# Designing a nanobody against UPF0235 protein MGEO_18590

The target is UPF0235 protein MGEO_18590 from Rhodobacterales.

Target sequence: MSKNSLASFAQSGATLAVRVTPNARANKVEIEDETIKISVTAPPADGKANAAVIKLLSKALGVAKTRLNLVQGHKGRDKVFRLD

Starting nanobody (the binder), numbered sequentially along the chain: QVQLQESGGGLVQPGGSLRLSCAASGLTSNNTIMSWYRQAPGKERELVATTGSYGDDTQYADSVKGRFTISRDNAKNTVSLQMNSLKPEDTAVYYCNLERIRGAFVVPYWGQGTQVTVSS

Predicted starting complex, target first:
Amino acid sequence: MSKNSLASFAQSGATLAVRVTPNARANKVEIEDETIKISVTAPPADGKANAAVIKLLSKALGVAKTRLNLVQGHKGRDKVFRLD
Amino acid sequence: QVQLQESGGGLVQPGGSLRLSCAASGLTSNNTIMSWYRQAPGKERELVATTGSYGDDTQYADSVKGRFTISRDNAKNTVSLQMNSLKPEDTAVYYCNLERIRGAFVVPYWGQGTQVTVSS
């Protein structure tokens, strides 16, 4: 998992759409077909996958976790974040 | 092309209420994030409230929590902001924002803004 691999997306006020795969074999952040794909080993249970996604995404962006706010897809795999 | 039209701004006394509305035309998908921003004179534009495509994921600025409510009606392609218990510091131009989501790529659209003035 590469720190700052998505740093070019880390603009204040940006909206970031991601596709999440829970219960994955490994934690992974990648871009495929202009889509940010995030794999987490955490289960899809309420809160666990979301917390893992925030941790991975914040590291990839090079920003504090508290700057990420989930604005869509609380229970779904297609999630949208706003970066403060 | 997507166009946004705001309405509902005006002059109101402290403690009063206003309801802003924003109608989107030219929209081909509901995969959108809709938000209200505001900009007071001499200040940077700030996010006030945001809502996801289905209206069930909402976020508010700390300064407006408990007083403002964002809602959207996808049948009418509108987003609204109910503003209660208004204070002089809420005085600003309020802008409707729509972000169309295409993969990781986001295409923003802005309204012209509507003035809200809270004054004795």

Every structure and binding outcome described here is a computational prediction, not a measurement.

## CDR3 positions 99 and 102

Each variant is compared with the reference, the best design so far, which at first is the starting nanobody. The first swap, E99D, shortens an acidic side chain in the binder's CDR3. The starting design has no reliable placement on the target, so Glu99 has no known partner. The swap is predicted to be harmful. Asp99 has no identifiable contacts either, but since it keeps the charge, the reach of the side chain may matter.

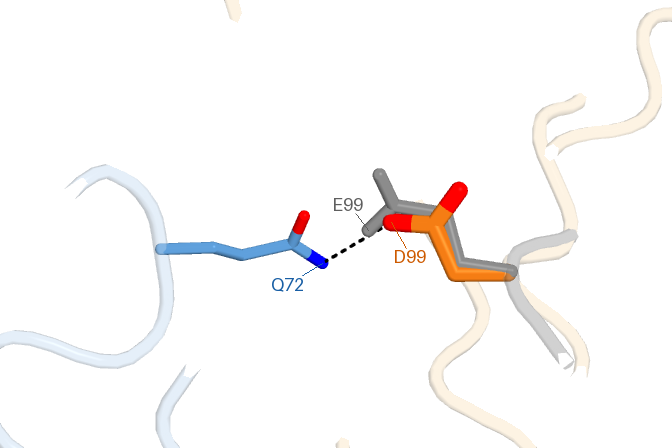
Close-up of E99D near target Gln72, with the old side chain in gray, the new one in orange and target residues in blue. Here and below, any dashes link polar atoms that lie close in one sampled model; only those that persist from model to model count as bonds in the text.

R102L replaces a positively charged CDR3 residue, also without an assigned partner, with a hydrophobic one. This is predicted to be harmless, though it brings no gain. The binding mode stays uncertain, and nothing suggests that the charge is important here. The reference keeps Arg102.

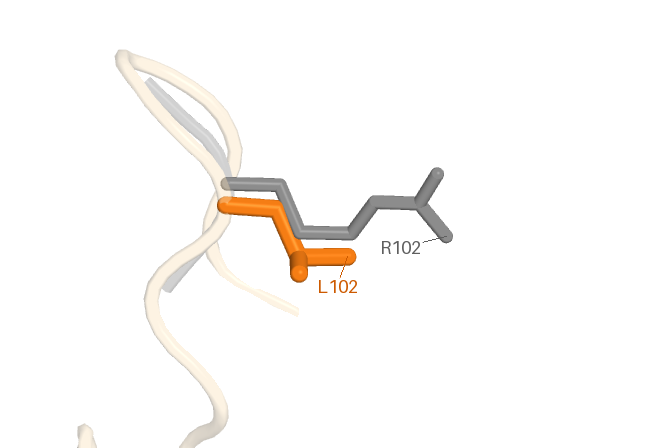
Close-up of R102L, with no target residue near enough to be drawn.

E99K reverses the charge of the binder's Glu99, whose contacts are unknown. Predicted affinity decreases. Lys99 cannot be placed against the target with any certainty, so we learn only that a long, basic side chain is a poor substitute.

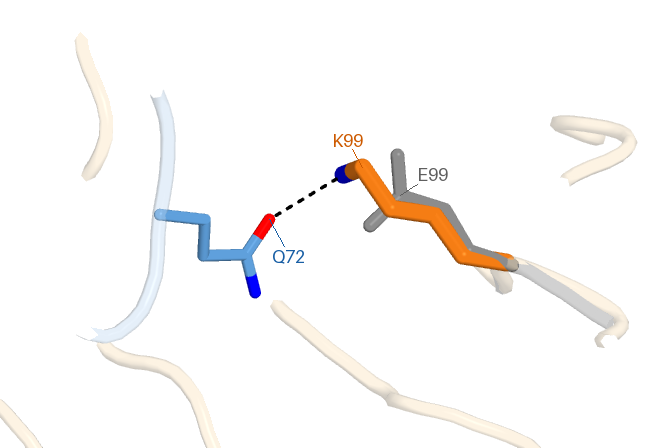
Close-up of E99K with target Gln72.

## CDR2 and the span of CDR3

In the binder's CDR2, T50Q exchanges a compact, β-branched residue with no established contacts for a longer amide. The swap is expected to reduce affinity. No dependable complex emerges to explain why, although threonine generally suits the β-strand from which this loop rises.

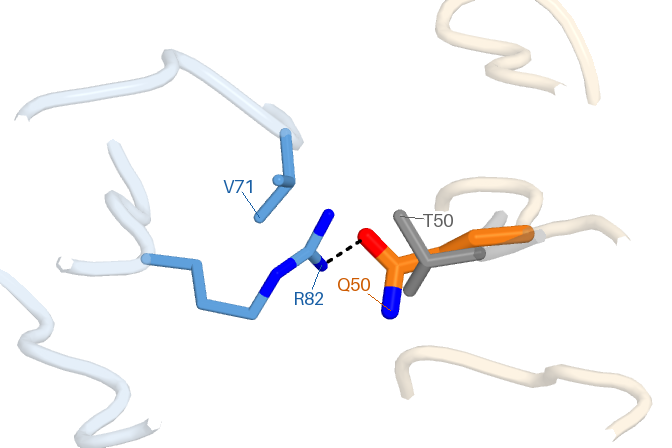
Close-up of T50Q with target Val71 and Arg82.

At the other end of CDR2, Q59A trims a glutamine, likewise without a known partner, to a methyl group. It is predicted to impair binding. The variant's orientation is unresolved, but alanine gives up both reach and side-chain hydrogen bonding, and either could matter.

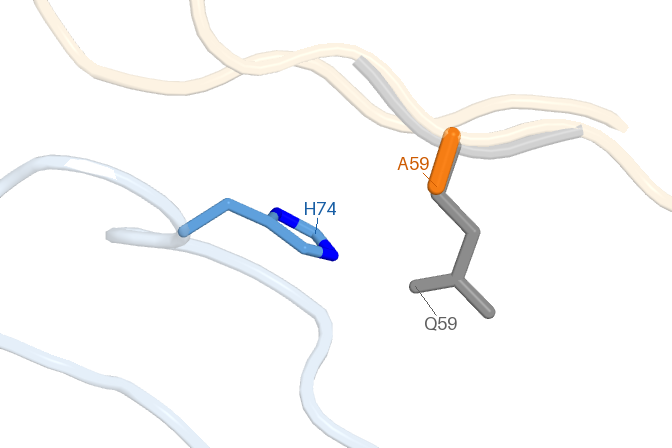
Close-up of Q59A with target His74.

Back in CDR3, E99Q keeps the shape of the still unplaced Glu99 while removing its charge. Predicted affinity falls, and Gln99 shows no trustworthy contacts. Taken with the aspartate result, this suggests that the position needs both the carboxylate and the length of glutamate.

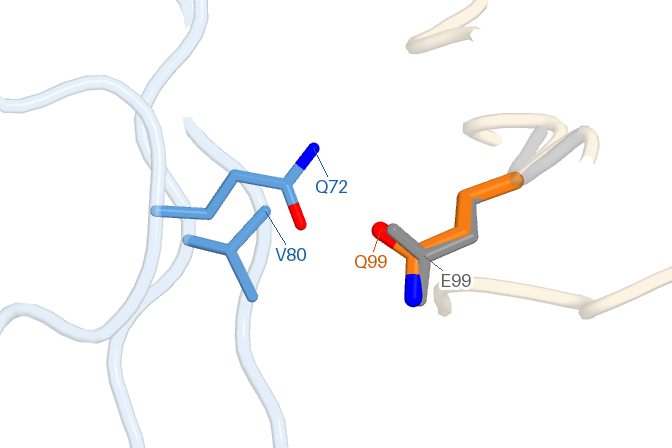
Close-up of E99Q with target Gln72 and Val80.

G103I puts a branched hydrophobic side chain on a CDR3 glycine that has no defined contact with the target. This swap is predicted to be harmful. The complex remains too uncertain to interpret, but glycine allows backbone angles that isoleucine strongly disfavors, and the loop may need them.

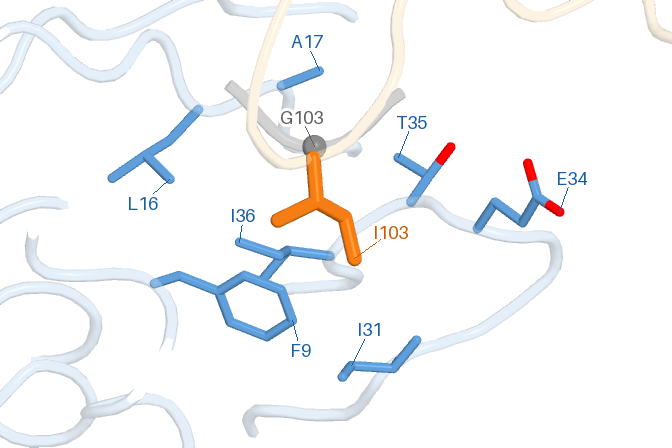
Close-up of G103I with target residues including Phe9, Ile31, Glu34 and Ile36.

Next door, A104P replaces the binder's Ala104, which has no assigned partner, with proline. The change is expected to reduce affinity, and the variant finds no clear docking position. Proline restricts the backbone and removes its NH hydrogen-bond donor, either of which could be costly in a binding loop.

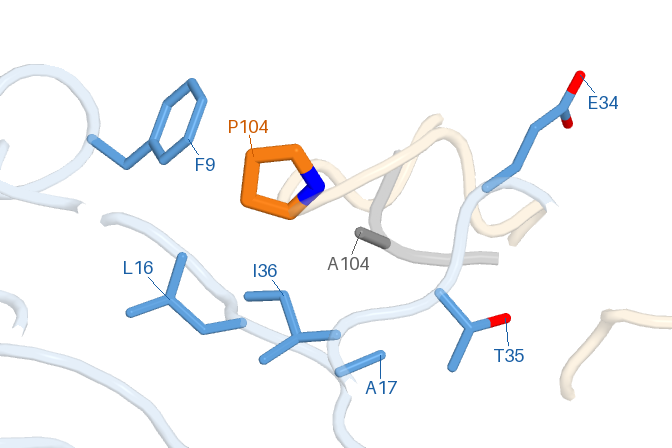
Close-up of A104P with target residues including Phe9, Glu34, Thr35 and Ile36.

E99L tries a purely hydrophobic side chain in place of the binder's Glu99, whose surroundings remain undefined. It is predicted to impair binding. There are no credible new contacts to inspect, but the result fits a preference for glutamate's acidic tip over nonpolar bulk.

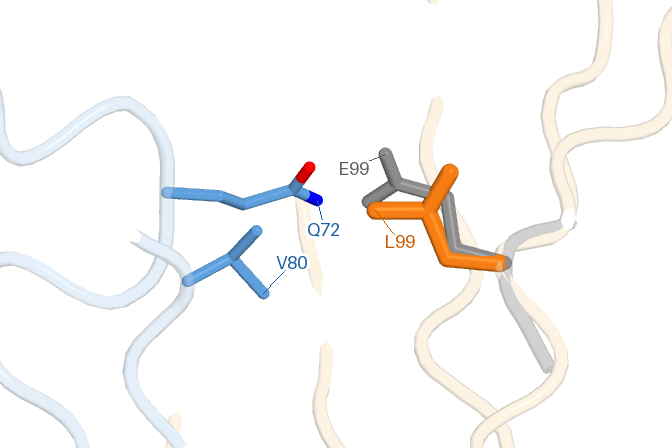
Close-up of E99L with target Gln72 and Val80.

## CDR1 position 33 and CDR2 position 57

In CDR1, I33Y replaces an isoleucine of unknown contacts with a larger aromatic residue. Predicted affinity decreases. Tyrosine is common in antibody binding sites and its ring may simply be too large for this spot, but the uncertain model cannot show that.

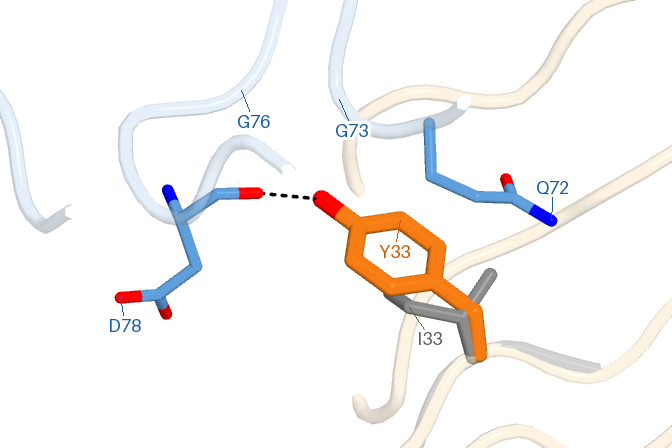
Close-up of I33Y with target Gln72, Gly73, Gly76 and Asp78.

D57Y brings tyrosine into CDR2, replacing an aspartate with no established partner. Predicted affinity is essentially unchanged. This variant does settle on the target, with Tyr57 resting against target Val71 and His74 and hydrogen bonding to the histidine. Plausible contacts alone evidently do not guarantee a better design, and the starting nanobody remains the reference.

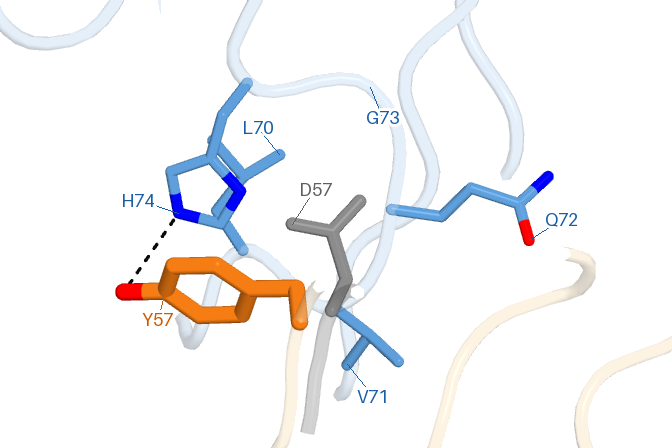
Close-up of D57Y with the target stretch from Leu70 to His74.

## The middle of CDR3

G103S adds only a small polar side chain to the binder's Gly103, which still has no known contacts. The swap is predicted to be harmful, and the binding mode stays unresolved. That even serine carries a cost points toward a backbone requirement, or a space too tight for a side chain.

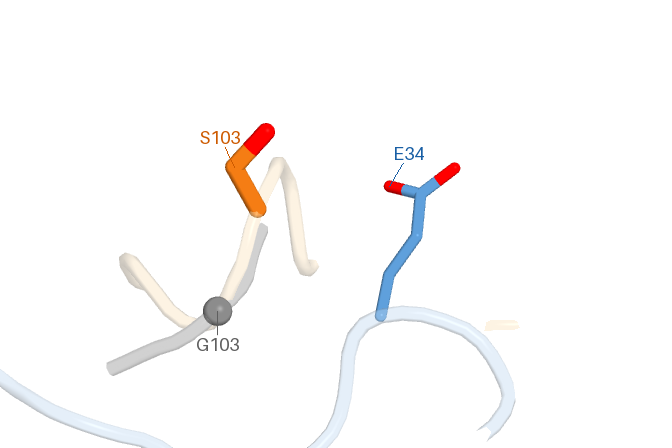
Close-up of G103S with target Glu34.

G103L gives the same unplaced glycine a hydrophobic side chain without isoleucine's β-branch. It is expected to reduce affinity, again with no interpretable contacts. Isoleucine, serine and leucine differ in size and polarity, so their shared problem is probably the loss of glycine itself.

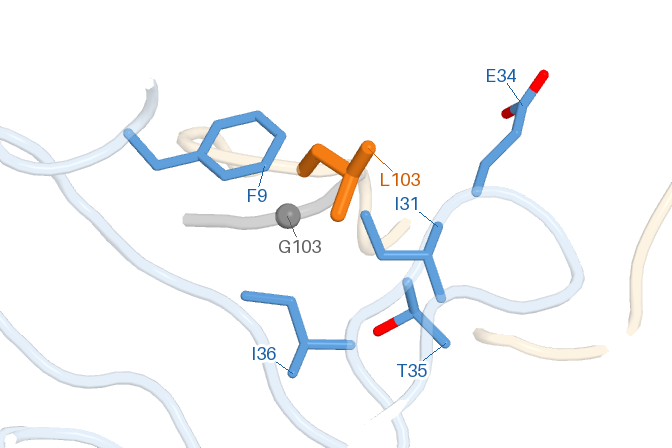
Close-up of G103L with target Phe9, Ile31, Glu34, Thr35 and Ile36.

A104V adds two methyl groups to the binder's Ala104, which has no defined partner in the reference. Predicted affinity increases sharply, and this variant becomes the reference. The complex is now well defined. Val104 nestles against target Phe9, on a helix, and against Glu34, Thr35 and Ile36, where a loop runs into a strand. Its backbone also hydrogen bonds to the backbone of target Glu34.

Valine probably fills a partly hydrophobic patch that alanine is too small to cover. It also favors an extended backbone suited to strand-like pairing, which proline at this position would be likely to disturb.

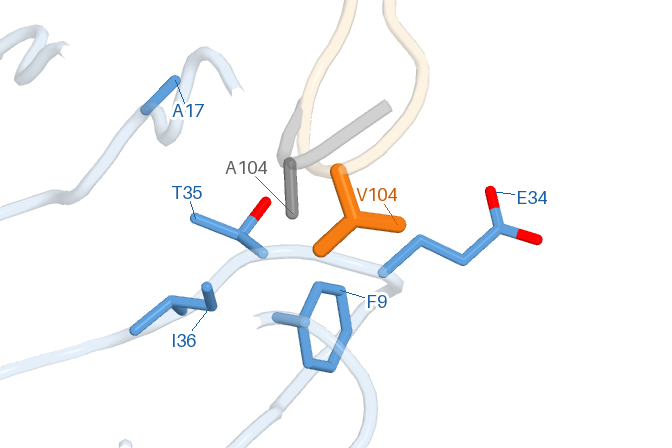
Close-up of A104V with target Phe9, Ala17, Glu34, Thr35 and Ile36.

## CDR2 and CDR3 against the target's strands and loops

D57E lengthens an acidic CDR2 side chain by one carbon. In the reference, which now carries A104V, Asp57 lies against target Val71 and Gln72 and hydrogen bonds to the backbone of Gly73. The swap is predicted to be helpful and is carried forward. Glu57 keeps the Gln72 contact and the Gly73 bond, trades packing on Val71 for His74, and hydrogen bonds to both the backbone and side chain of His74. The extra length probably lets the carboxylate engage more of this target loop. Tyrosine also reaches His74, without a predicted gain, but it lacks these backbone bonds and is tested without Val104.

Neighboring contacts shift too. Binder Gln59 leaves target Asn69 and gains a hydrogen bond to the backbone of Leu70. Binder Asn31 loses its hydrogen bond to target Gln72, and binder Gly52 loses its backbone pairing with target Val71. The outcome reflects this whole rearrangement.

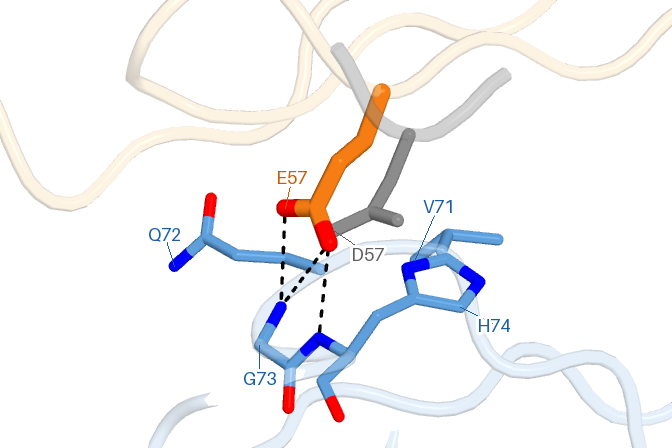
Close-up of D57E with target Val71, Gln72, Gly73 and His74.

F105L exchanges an aromatic CDR3 side chain for a smaller aliphatic one. In the reference, Phe105 leans on target Glu34. The swap is predicted to impair binding severely, so phenylalanine stays. Leu105 keeps no consistent contact with the target. A broad ring can cover the carbon stem of a glutamate, and it may also brace the loop that presents Val104. Hydrophobicity alone appears insufficient.

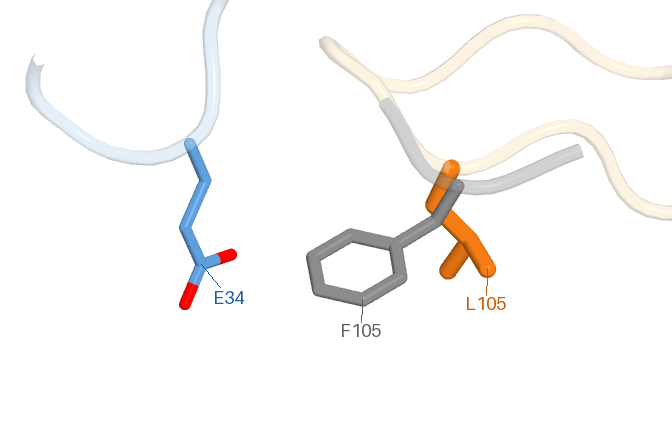
Close-up of F105L with target Glu34.

S53K puts a long, basic side chain into CDR2, where Ser53 hydrogen bonds to target Gln72 through both its backbone and its hydroxyl. This is expected to enhance affinity, and the variant becomes the reference. Lys53 keeps the backbone bond and replaces the hydroxyl's bond with packing along Gln72. Meanwhile, binder Ile33 takes over from Thr50 in touching target Val71. No salt bridge appears, so the benefit more likely comes from lysine's carbon chain and this repacking than from its charge.

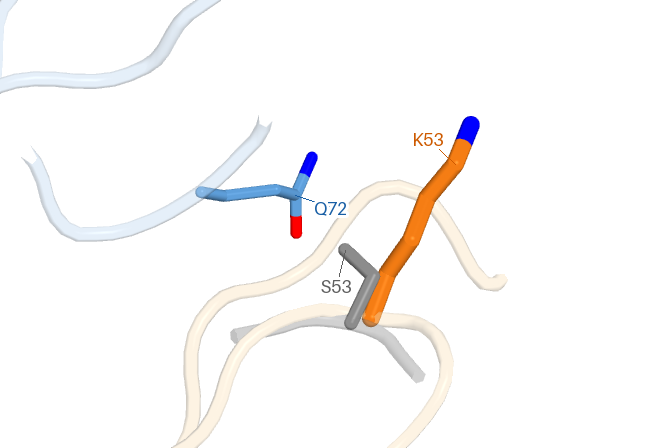
Close-up of S53K with target Gln72.

E99N substitutes a short, neutral amide for the binder's Glu99, which in the current reference hydrogen bonds to Thr15 on a target strand. Predicted affinity drops steeply, and the swap is not kept. The variant no longer has a reliable placement on the target. Asparagine lacks both the reach and the charge of glutamate, so it probably cannot maintain the Thr15 bond. The same requirement could account for the earlier results with aspartate, glutamine, lysine and leucine.

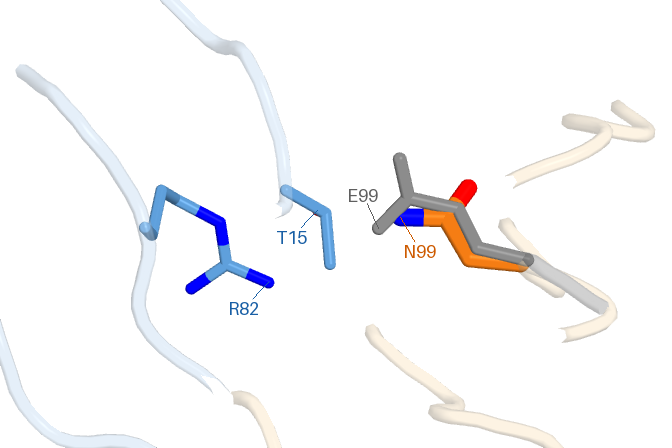
Close-up of E99N with target Thr15 and Arg82.

## The interface as a whole

The best design carries S53K/D57E/A104V. It is predicted to bind far better than the starting nanobody, and its interface is modelled with confidence.

Final sequence: QVQLQESGGGLVQPGGSLRLSCAASGLTSNNTIMSWYRQAPGKERELVATTGKYGDETQYADSVKGRFTISRDNAKNTVSLQMNSLKPEDTAVYYCNLERIRGVFVVPYWGQGTQVTVSS

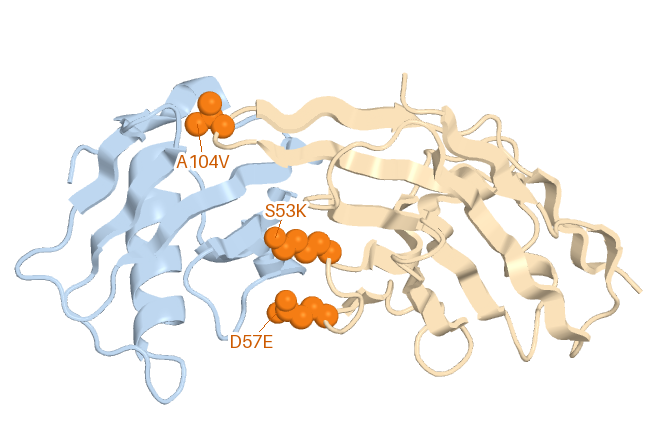
The whole final complex, with the target in pale blue, the binder in pale orange and the side chains that differ from the start as orange spheres.

In CDR3, the predictions favor a compact, branched hydrophobic residue at position 104, seated against target Phe9 and Glu34 to Ile36, with its backbone free to pair with Glu34. They favor glycine just before it, an aromatic ring at 105 over target Glu34, and glutamate at 99 to reach target Thr15.

In CDR2, they favor a long acidic side chain at 57 for the target's Gly73–His74 loop, and a long side chain at 53 to lie along target Gln72. Gln59 is worth retaining, as it bonds to the backbone of target Leu70 and touches Val71. In CDR1, Ile33 supplies an aliphatic contact with target Val71, Gln72 and Val80. Binder Ile101, Val106 and framework Leu47 meet target Val80, Thr15 and Arg82 respectively, though no variant tests their importance.

The predictions argue against shortening, neutralizing or reversing the charge of the binder's Glu99, adding a side chain at 103, placing proline at 104 or giving up the ring at 105. They also disfavor tyrosine at 33, glutamine at 50 and alanine at 59, although these, like several of the CDR3 swaps, are judged only in a binder with no settled position on the target.